Substitutions in a minibinder against a HigA family antidote protein

Target, a bacterial addiction module antidote protein of the HigA family: MALKMHASLAVHPGDWLKTEMVEAHGLKIGDLADHLGVTRQTVSRLLNQRQDLTADMAIRFEKLFGIDADTLMRMQIRHDLAVARGHADELSVKPLAA

Starting minibinder, 90 residues: ETLRESARRAARIMEVEDISEKLDIAMDFIDYLESNPDEVLRFIDEREGRLSPEERSTVYRFLVNFKPFSAMLELLSALGKVMLRLAAED

Structure prediction before any mutation:
């Protein structure tokens, strides 16, 4: 009997940061925003996957928690590519050999 | 990277102290699984009779349902351990 892989294994960095860093440390959104030097709305949008992780924010999280910014950005890139691959058929591209 | 090597690294995720290294290992394993889905599924399917009930549950949770991300690191490590054990018995 053939097994079937789940459709996507990509994780948005905001989801990881919320569950593994914020909730594990018991940090409130307001306190996190103050420590990061950004608005509460900026933090909320990121942690609720309504905003992508930017390089600037990755560096801020690195400064605060010691997580490599490169690692966080890799997570964002993987998520972005998974989303794009999910609608790849909608991306019109002409082959060079045509 | 071979199935055995990828599984060996994944099996040790929860033993790694550095969180950035944990995440890199997890993402490397996910990249391997997603790049080799038919190979991985066939490897496990051909050896399904050698799985314990707990190992079968781990495989099923991975294939059908994994949320949230905190559970994913433990699940990926458990899957790596299953795959490593199966590979060692060949």
């Amino acid at each position: 009997m053939a097994l079937k892989m789940h459709a996507s294994l990509a994780v948005h960095p905001g989801d990881w940061l919320k569950t593994e860093m914020v909730e594990a440390h018991g940090l409130k959104i307001g306190d996190l925003a103050d420590h990061l030097g950004v608005t509460r709305q900026t933090v909320s949008r990121l942690l609720n996957q309504r905003q992508d992780l930017t390089a600037d924010m990755a560096i801020r999280f690195e400064k605060l928690f010691g997580i490599d910014a490169d690692t966080l950005m890799r997570m964002q890139i993987r998520h972005d590519l998974a989303v794009a691959r999910g609608h790849a058929d909608e991306l019109s591209v002409k082959p060079l050999a045509a | 990277e071979t199935l055995r090597e990828s599984a060996r690294r994944a099996a040790r995720i929860m033993e790694v102290e550095d969180i950035s290294e944990k995440l890199d290992i997890a993402m490397d394993f996910i990249d391997y699984l997603e790049s080799n889905p038919d190979e991985v599924l066939r490897f496990i399917d051909e050896r399904e009779g050698r799985l314990s009930p707990e190992e079968r549950s781990t495989v099923y949770r991975f294939l059908v349902n994994f949320k949230p991300f905190s559970a994913m690191l433990e699940l990926l490590s458990a899957l790596g351990k299953v795959m490593l054990r199966l590979a060692a018995e060949d």

The target site combined a nonpolar surface around Trp16 and Met75, the basic pair Arg74 and Arg78, and an N-terminal loop carrying Leu3, Met5, Leu9 and Val11. Binder helix 2 lay across the nonpolar surface and the arginines, while helices 3 to 5 met the loop. All structures and binding outcomes were computed predictions, not measurements. Each trial made one binder substitution in the baseline, the best design up to that point.

1. Following p.Ser20Tyr, the target was predicted to be bound worse than by the baseline. Ser20, in binder helix 2, had packed against target Asp68 and hydrogen-bonded to its backbone. The variant could not be placed reliably, so crowding by the larger ring remained an inference.

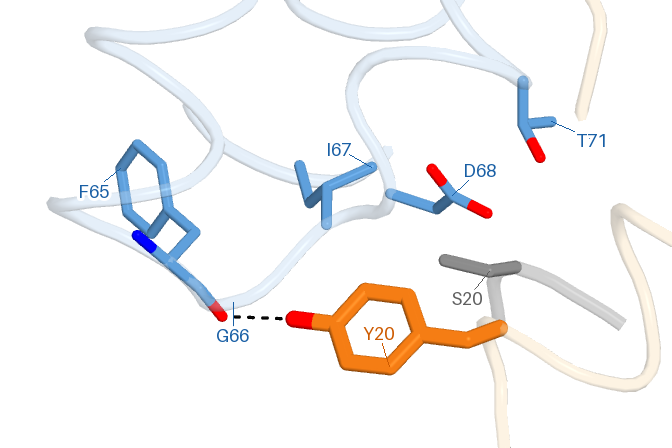
The p.Ser20Tyr site with target Ile67, Asp68 and Thr71, showing the old side chain in gray, the new one in orange and target residues in blue. Each close-up shows one of several predicted models, with close polar atoms joined by dashes; the text counts only contacts that most of the models share.

2. The p.Asp45Leu substitution left the binder's predicted hold about as it was and was not retained. Asp45 in helix 3 had only grazed target Met1, Ala2 and Leu3, and leucine found no lasting partner. Binder Leu41 and Ile44 lost some packing without evident cost.

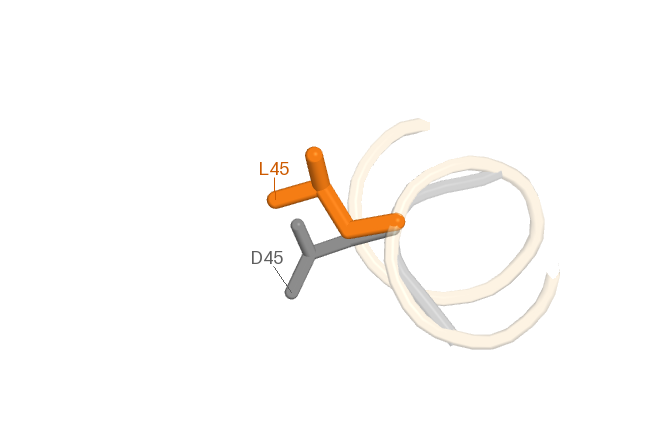
The p.Asp45Leu site, with the old binder laid onto the new pose and no target residue near enough to draw.

3. In predicted binding, the p.Leu23Lys variant was impaired. Leu23 in helix 2 had rested against target Trp16, Thr71 and Met75. No dependable pose emerged for lysine, but burying a charge on this largely nonpolar surface would probably be costly.

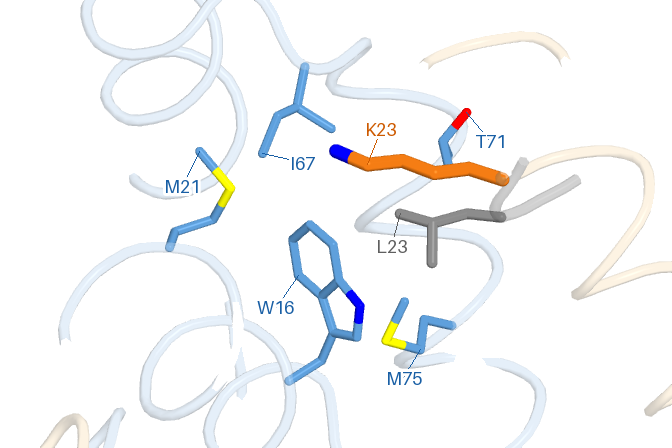
The p.Leu23Lys variant laid onto the earlier pose, with target Trp16, Thr71 and Met75.

4. With p.Phe62Val, the target was predicted to be bound better, and the variant became the baseline. Phe62 in helix 4 had packed against target Met5 and Leu9, whereas valine only brushed Leu9. Binder Leu63 gained a backbone-to-backbone hydrogen bond with target His6, and binder Leu33 and Pro68 met target Leu9 and Val11, although some packing on target Leu3 and Trp16 was lost. The smaller side chain may have let the target loop settle more favorably.

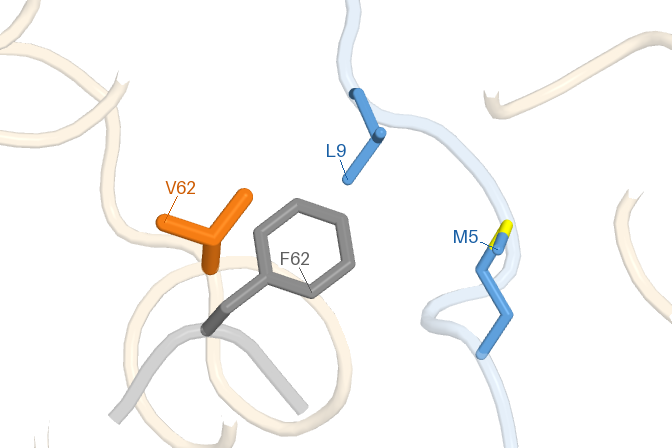
The p.Phe62Val site with target Met5 and Leu9.

5. The p.Phe69Lys substitution left the modelled hold essentially unaltered and was set aside. In the new baseline, this binder loop position only skimmed target Thr19 and Glu20. Lysine was similarly marginal beside target Asp15 and Thr19 and formed no salt bridge.

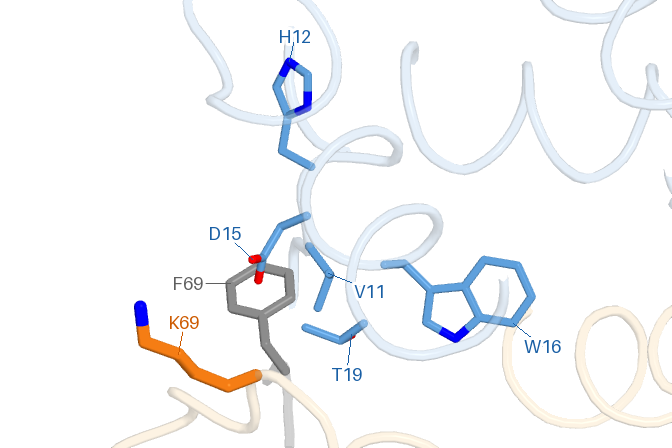
The p.Phe69Lys site with target Asp15, Trp16 and Thr19.

6. Predicted binding of the p.Asp24Asn variant was improved, and the substitution was carried forward. Asp24 in helix 2 had formed a hydrogen bond with target Thr71 and a salt bridge with Arg74, but lay near the target's acidic Asp68. Asparagine hydrogen-bonded to both Thr71 and Arg74, suggesting that relief of charge repulsion outweighed the lost salt bridge.

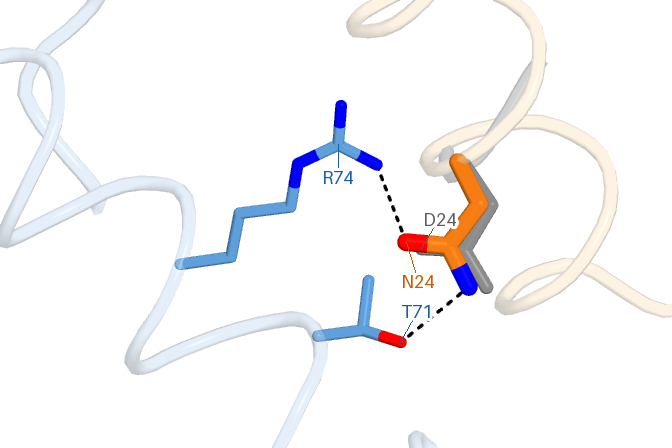
The p.Asp24Asn site with target Thr71 and Arg74.

7. Following p.Met27Glu, the target was expected to be bound less well than by the baseline. Met27 in helix 2 had lain against target Arg74, Met75 and Arg78. Glutamate still packed against the first two and formed a salt bridge with Arg78, which apparently did not repay placing a charge where a nonpolar chain had fitted.

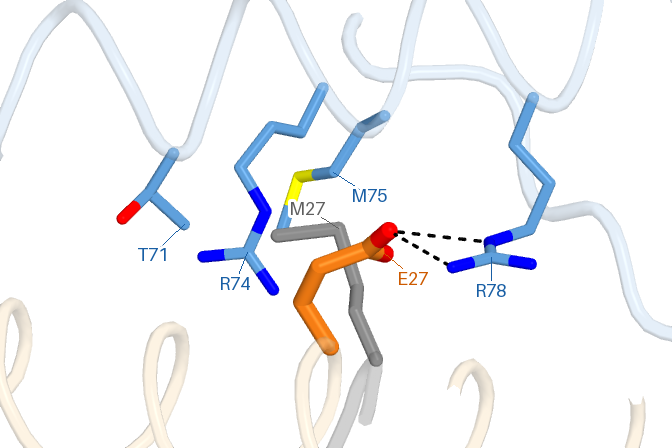
The p.Met27Glu site with target Arg74, Met75 and Arg78.

8. The p.Asn24His substitution loosened the predicted hold relative to the baseline. Histidine kept a hydrogen bond to target Arg74 but lost both the bond and the packing with Thr71. Its ring was probably less suited than the compact amide to bridging these residues.

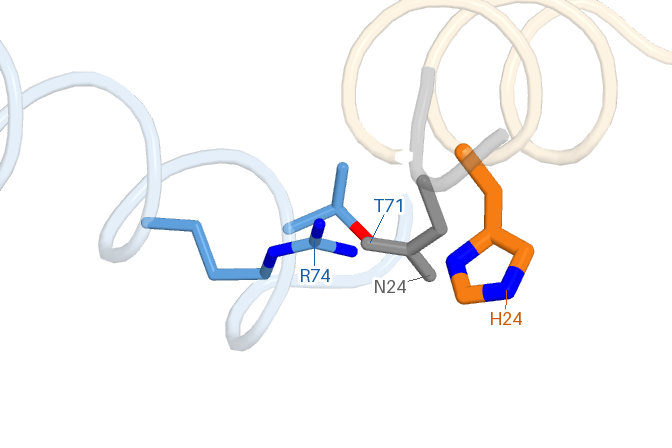
The p.Asn24His site with target Thr71 and Arg74.

9. In computed binding, the p.Ile19Met variant was about unchanged, so isoleucine stayed. Both side chains packed from helix 2 against target Trp16. Methionine also reached target Ile67, without apparent benefit.

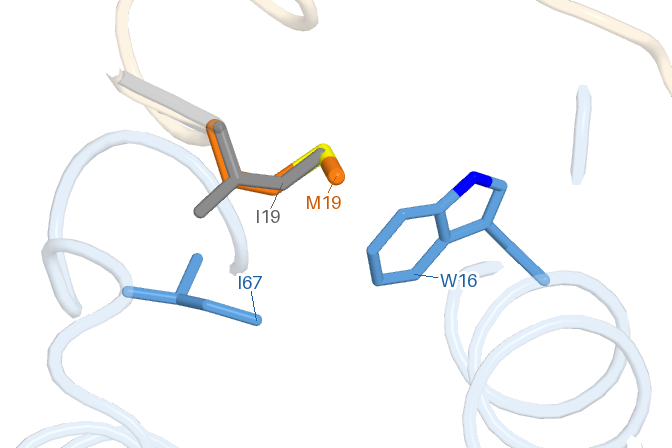
The p.Ile19Met site with target Trp16 and Ile67.

10. After p.Glu34Leu, the target was predicted to be bound more weakly than by the baseline. Glu34 in helix 2 had linked a hydrogen bond to the target Leu9 backbone with a salt bridge to Arg78. Leucine packed against target Leu9 and Ala10 but could supply neither polar interaction, the likely reason for the decline.

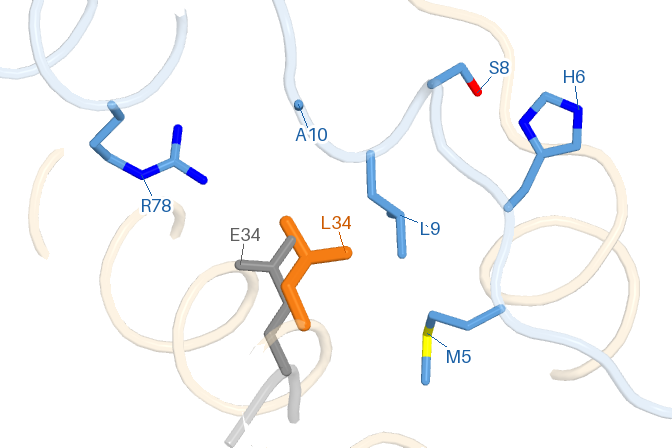
The p.Glu34Leu site with target Leu9, Ala10 and Arg78.

11. The p.Ser20His substitution left the modelled hold far looser than the baseline's. Histidine leaned on target Ile67 and gave up serine's bond to the Asp68 backbone, while binder Ile19 lost its packing on target Trp16. Together with the tyrosine result, this suggested that position 20 needed a small hydrogen-bonding residue.

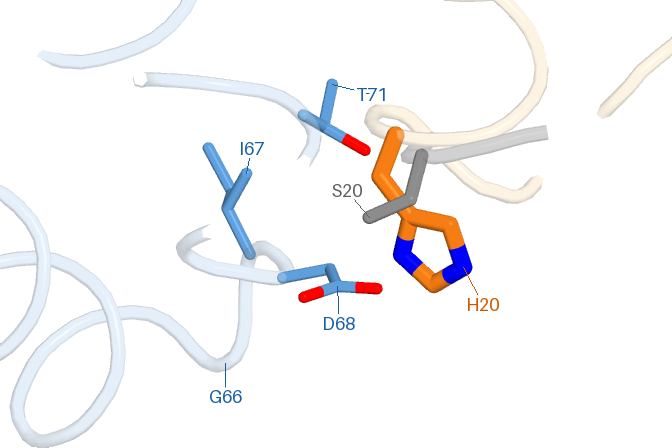
The p.Ser20His site with target Ile67 and Asp68.

12. Predicted binding of the p.Val64Asp variant was effectively unchanged, and the baseline stood. Either residue at this helix 4 position made only glancing contact with target Leu3, Lys4 and His6. The added charge formed no salt bridge with the lysine.

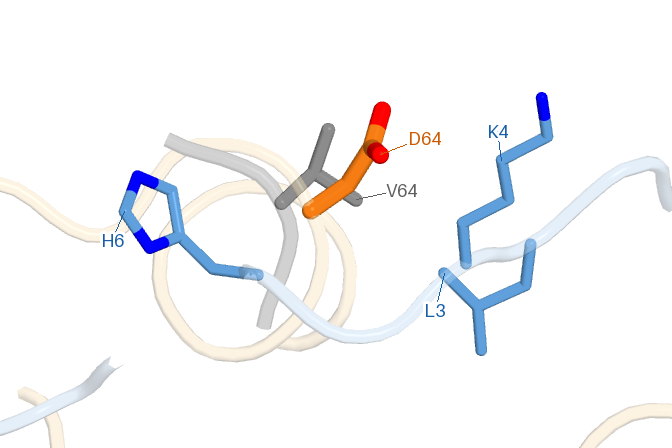
The p.Val64Asp site with target Leu3, Lys4 and His6.

13. Following p.Ser70Gly, the target was predicted to be bound better, and the substitution joined the baseline. This binder loop position scarcely reached target Thr19 and Glu20 before or after. Elsewhere, binder Leu41 gained packing on target Met5, while binder Val59 and Pro68 lost theirs on target Leu3 and Val11. The contacts did not explain the gain, though glycine may have eased the loop's conformation.

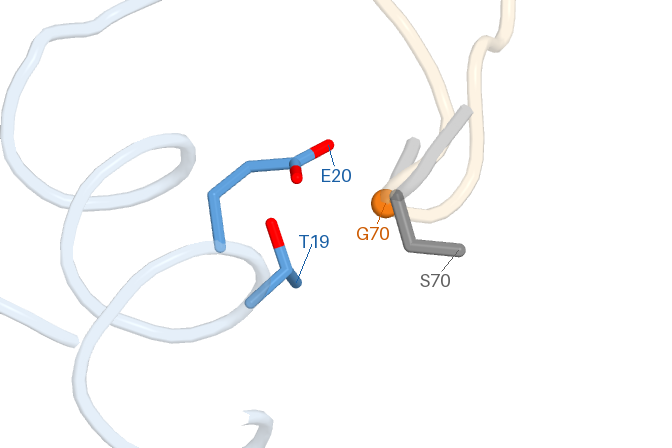
The p.Ser70Gly site with target Thr19 and Glu20.

14. The p.Ile30Met substitution tightened the predicted hold and was retained. Methionine packed from helix 2 against target Leu9 and Arg78, as isoleucine had, and its unbranched chain may have fitted them better. Binder Glu48 and Arg56 also engaged target Met1, while binder Leu41 ceased to pack against target Lys4.

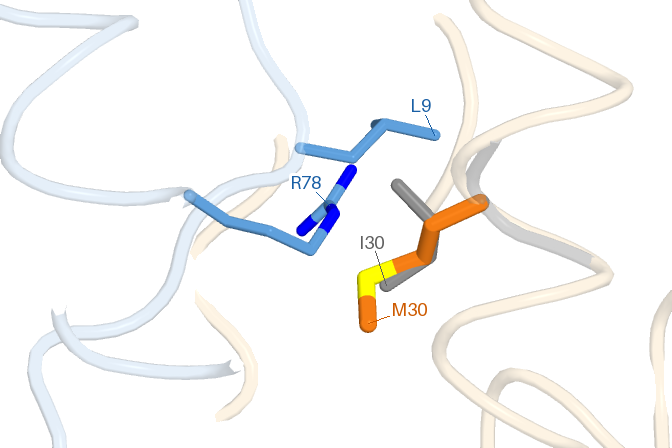
The p.Ile30Met site with target Leu9 and Arg78.

15. In modelled binding, the p.Glu48Gln variant was about level with the baseline and was not adopted. Glu48 in helix 3 had packed against target Met1 and bonded to its backbone. Glutamine hardly reached it, and binder Arg56 also let go, implying that the Met1 contacts contributed little.

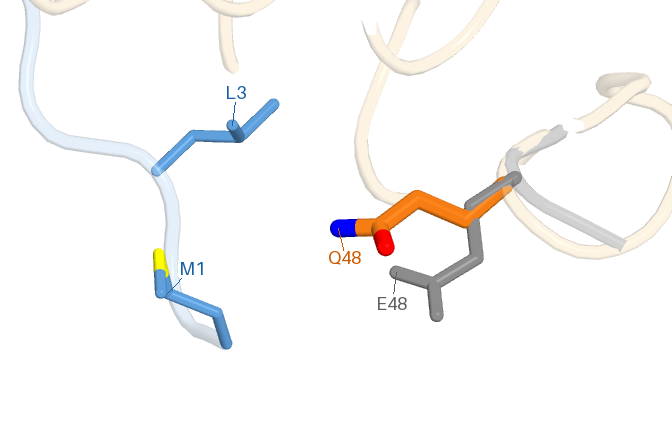
The p.Glu48Gln site with target Met1 and Leu3.

16. With p.Glu74Met, the target was expected to be bound about as well as by the baseline, which was kept. Binder Glu74 in helix 5 had sat near the like-charged target Glu20, and methionine made no persistent contact. Removing this apparently peripheral repulsion brought no net gain.

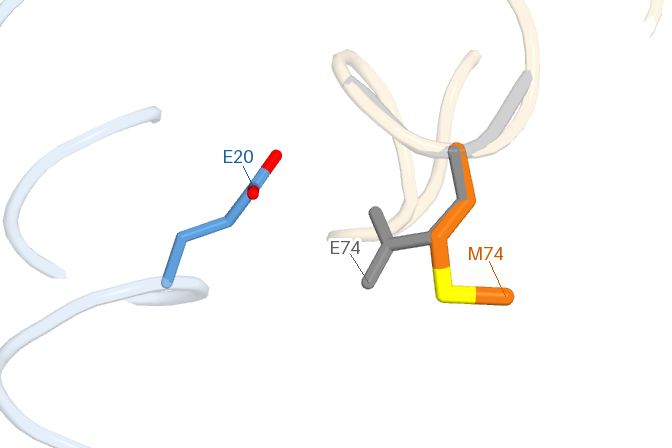
The p.Glu74Met site with target Glu20.

17. The p.Met27Trp substitution left the computed hold much looser than the baseline's. Like methionine, tryptophan contacted target Thr71, Arg74, Met75 and Arg78, but binder Asn24 lost its packing on Thr71. The contacts alone did not account for so large a drop; the rigid ring may have fitted poorly.

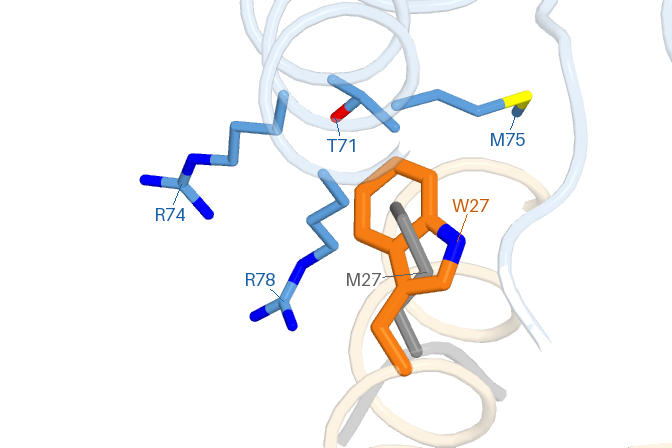
The p.Met27Trp site with target Thr71, Arg74, Met75 and Arg78.

18. Predicted binding of the p.Asn24Met variant was impaired relative to the baseline. Methionine merely brushed target Thr71 and Arg74, to which asparagine had hydrogen-bonded. Taken with aspartate and histidine, this pointed to a need for a neutral side chain able to bond to both.

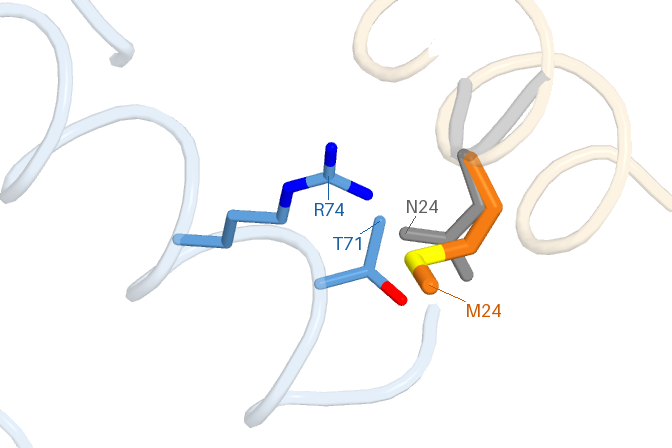
The p.Asn24Met site with target Thr71 and Arg74.

The best design carried p.Asp24Asn, p.Ile30Met, p.Phe62Val and p.Ser70Gly. It was predicted to bind far better than the starting design, with a confidently modelled interface.

Final sequence: ETLRESARRAARIMEVEDISEKLNIAMDFMDYLESNPDEVLRFIDEREGRLSPEERSTVYRVLVNFKPFGAMLELLSALGKVMLRLAAED

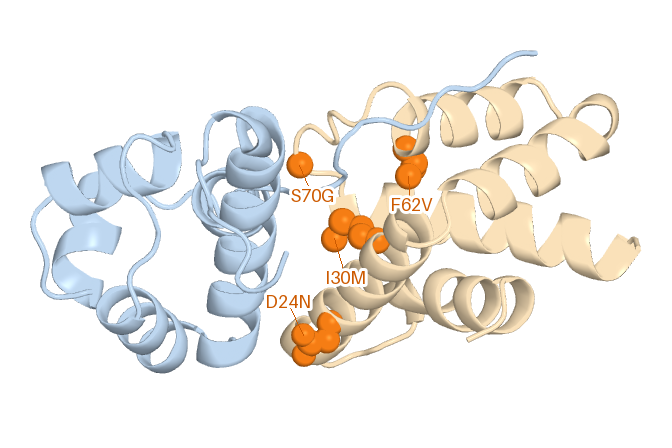
The final complex, with the target in pale blue, the binder in pale orange and side chains differing from the start as orange spheres.

Overall, the predictions favored an interface carried by binder helix 2. Its nonpolar side chains were Ile19 (or methionine) and Leu23 on target Trp16, Met27 against target Met75 and the arginines, and Met30 on target Leu9 and Arg78. Its polar positions called for a small Ser20 at the target Asp68 backbone, a neutral Asn24 bridging target Thr71 and Arg74, and Glu34 linking target Leu9 and Arg78. Binder Asp28 and Asp31 added salt bridges to the arginines but were never varied.

Beyond that helix, the preferred binder had valine at 62, glycine at 70 and a backbone bond from Leu63 to target His6, while binder positions 45, 48, 64, 69 and 74 tolerated the substitutions tried. The predictions argued against rings at binder position 20, charge at 23 or 27, bulky aromatics at 27 or 62, acidic or larger residues at 24, and a nonpolar replacement at 34.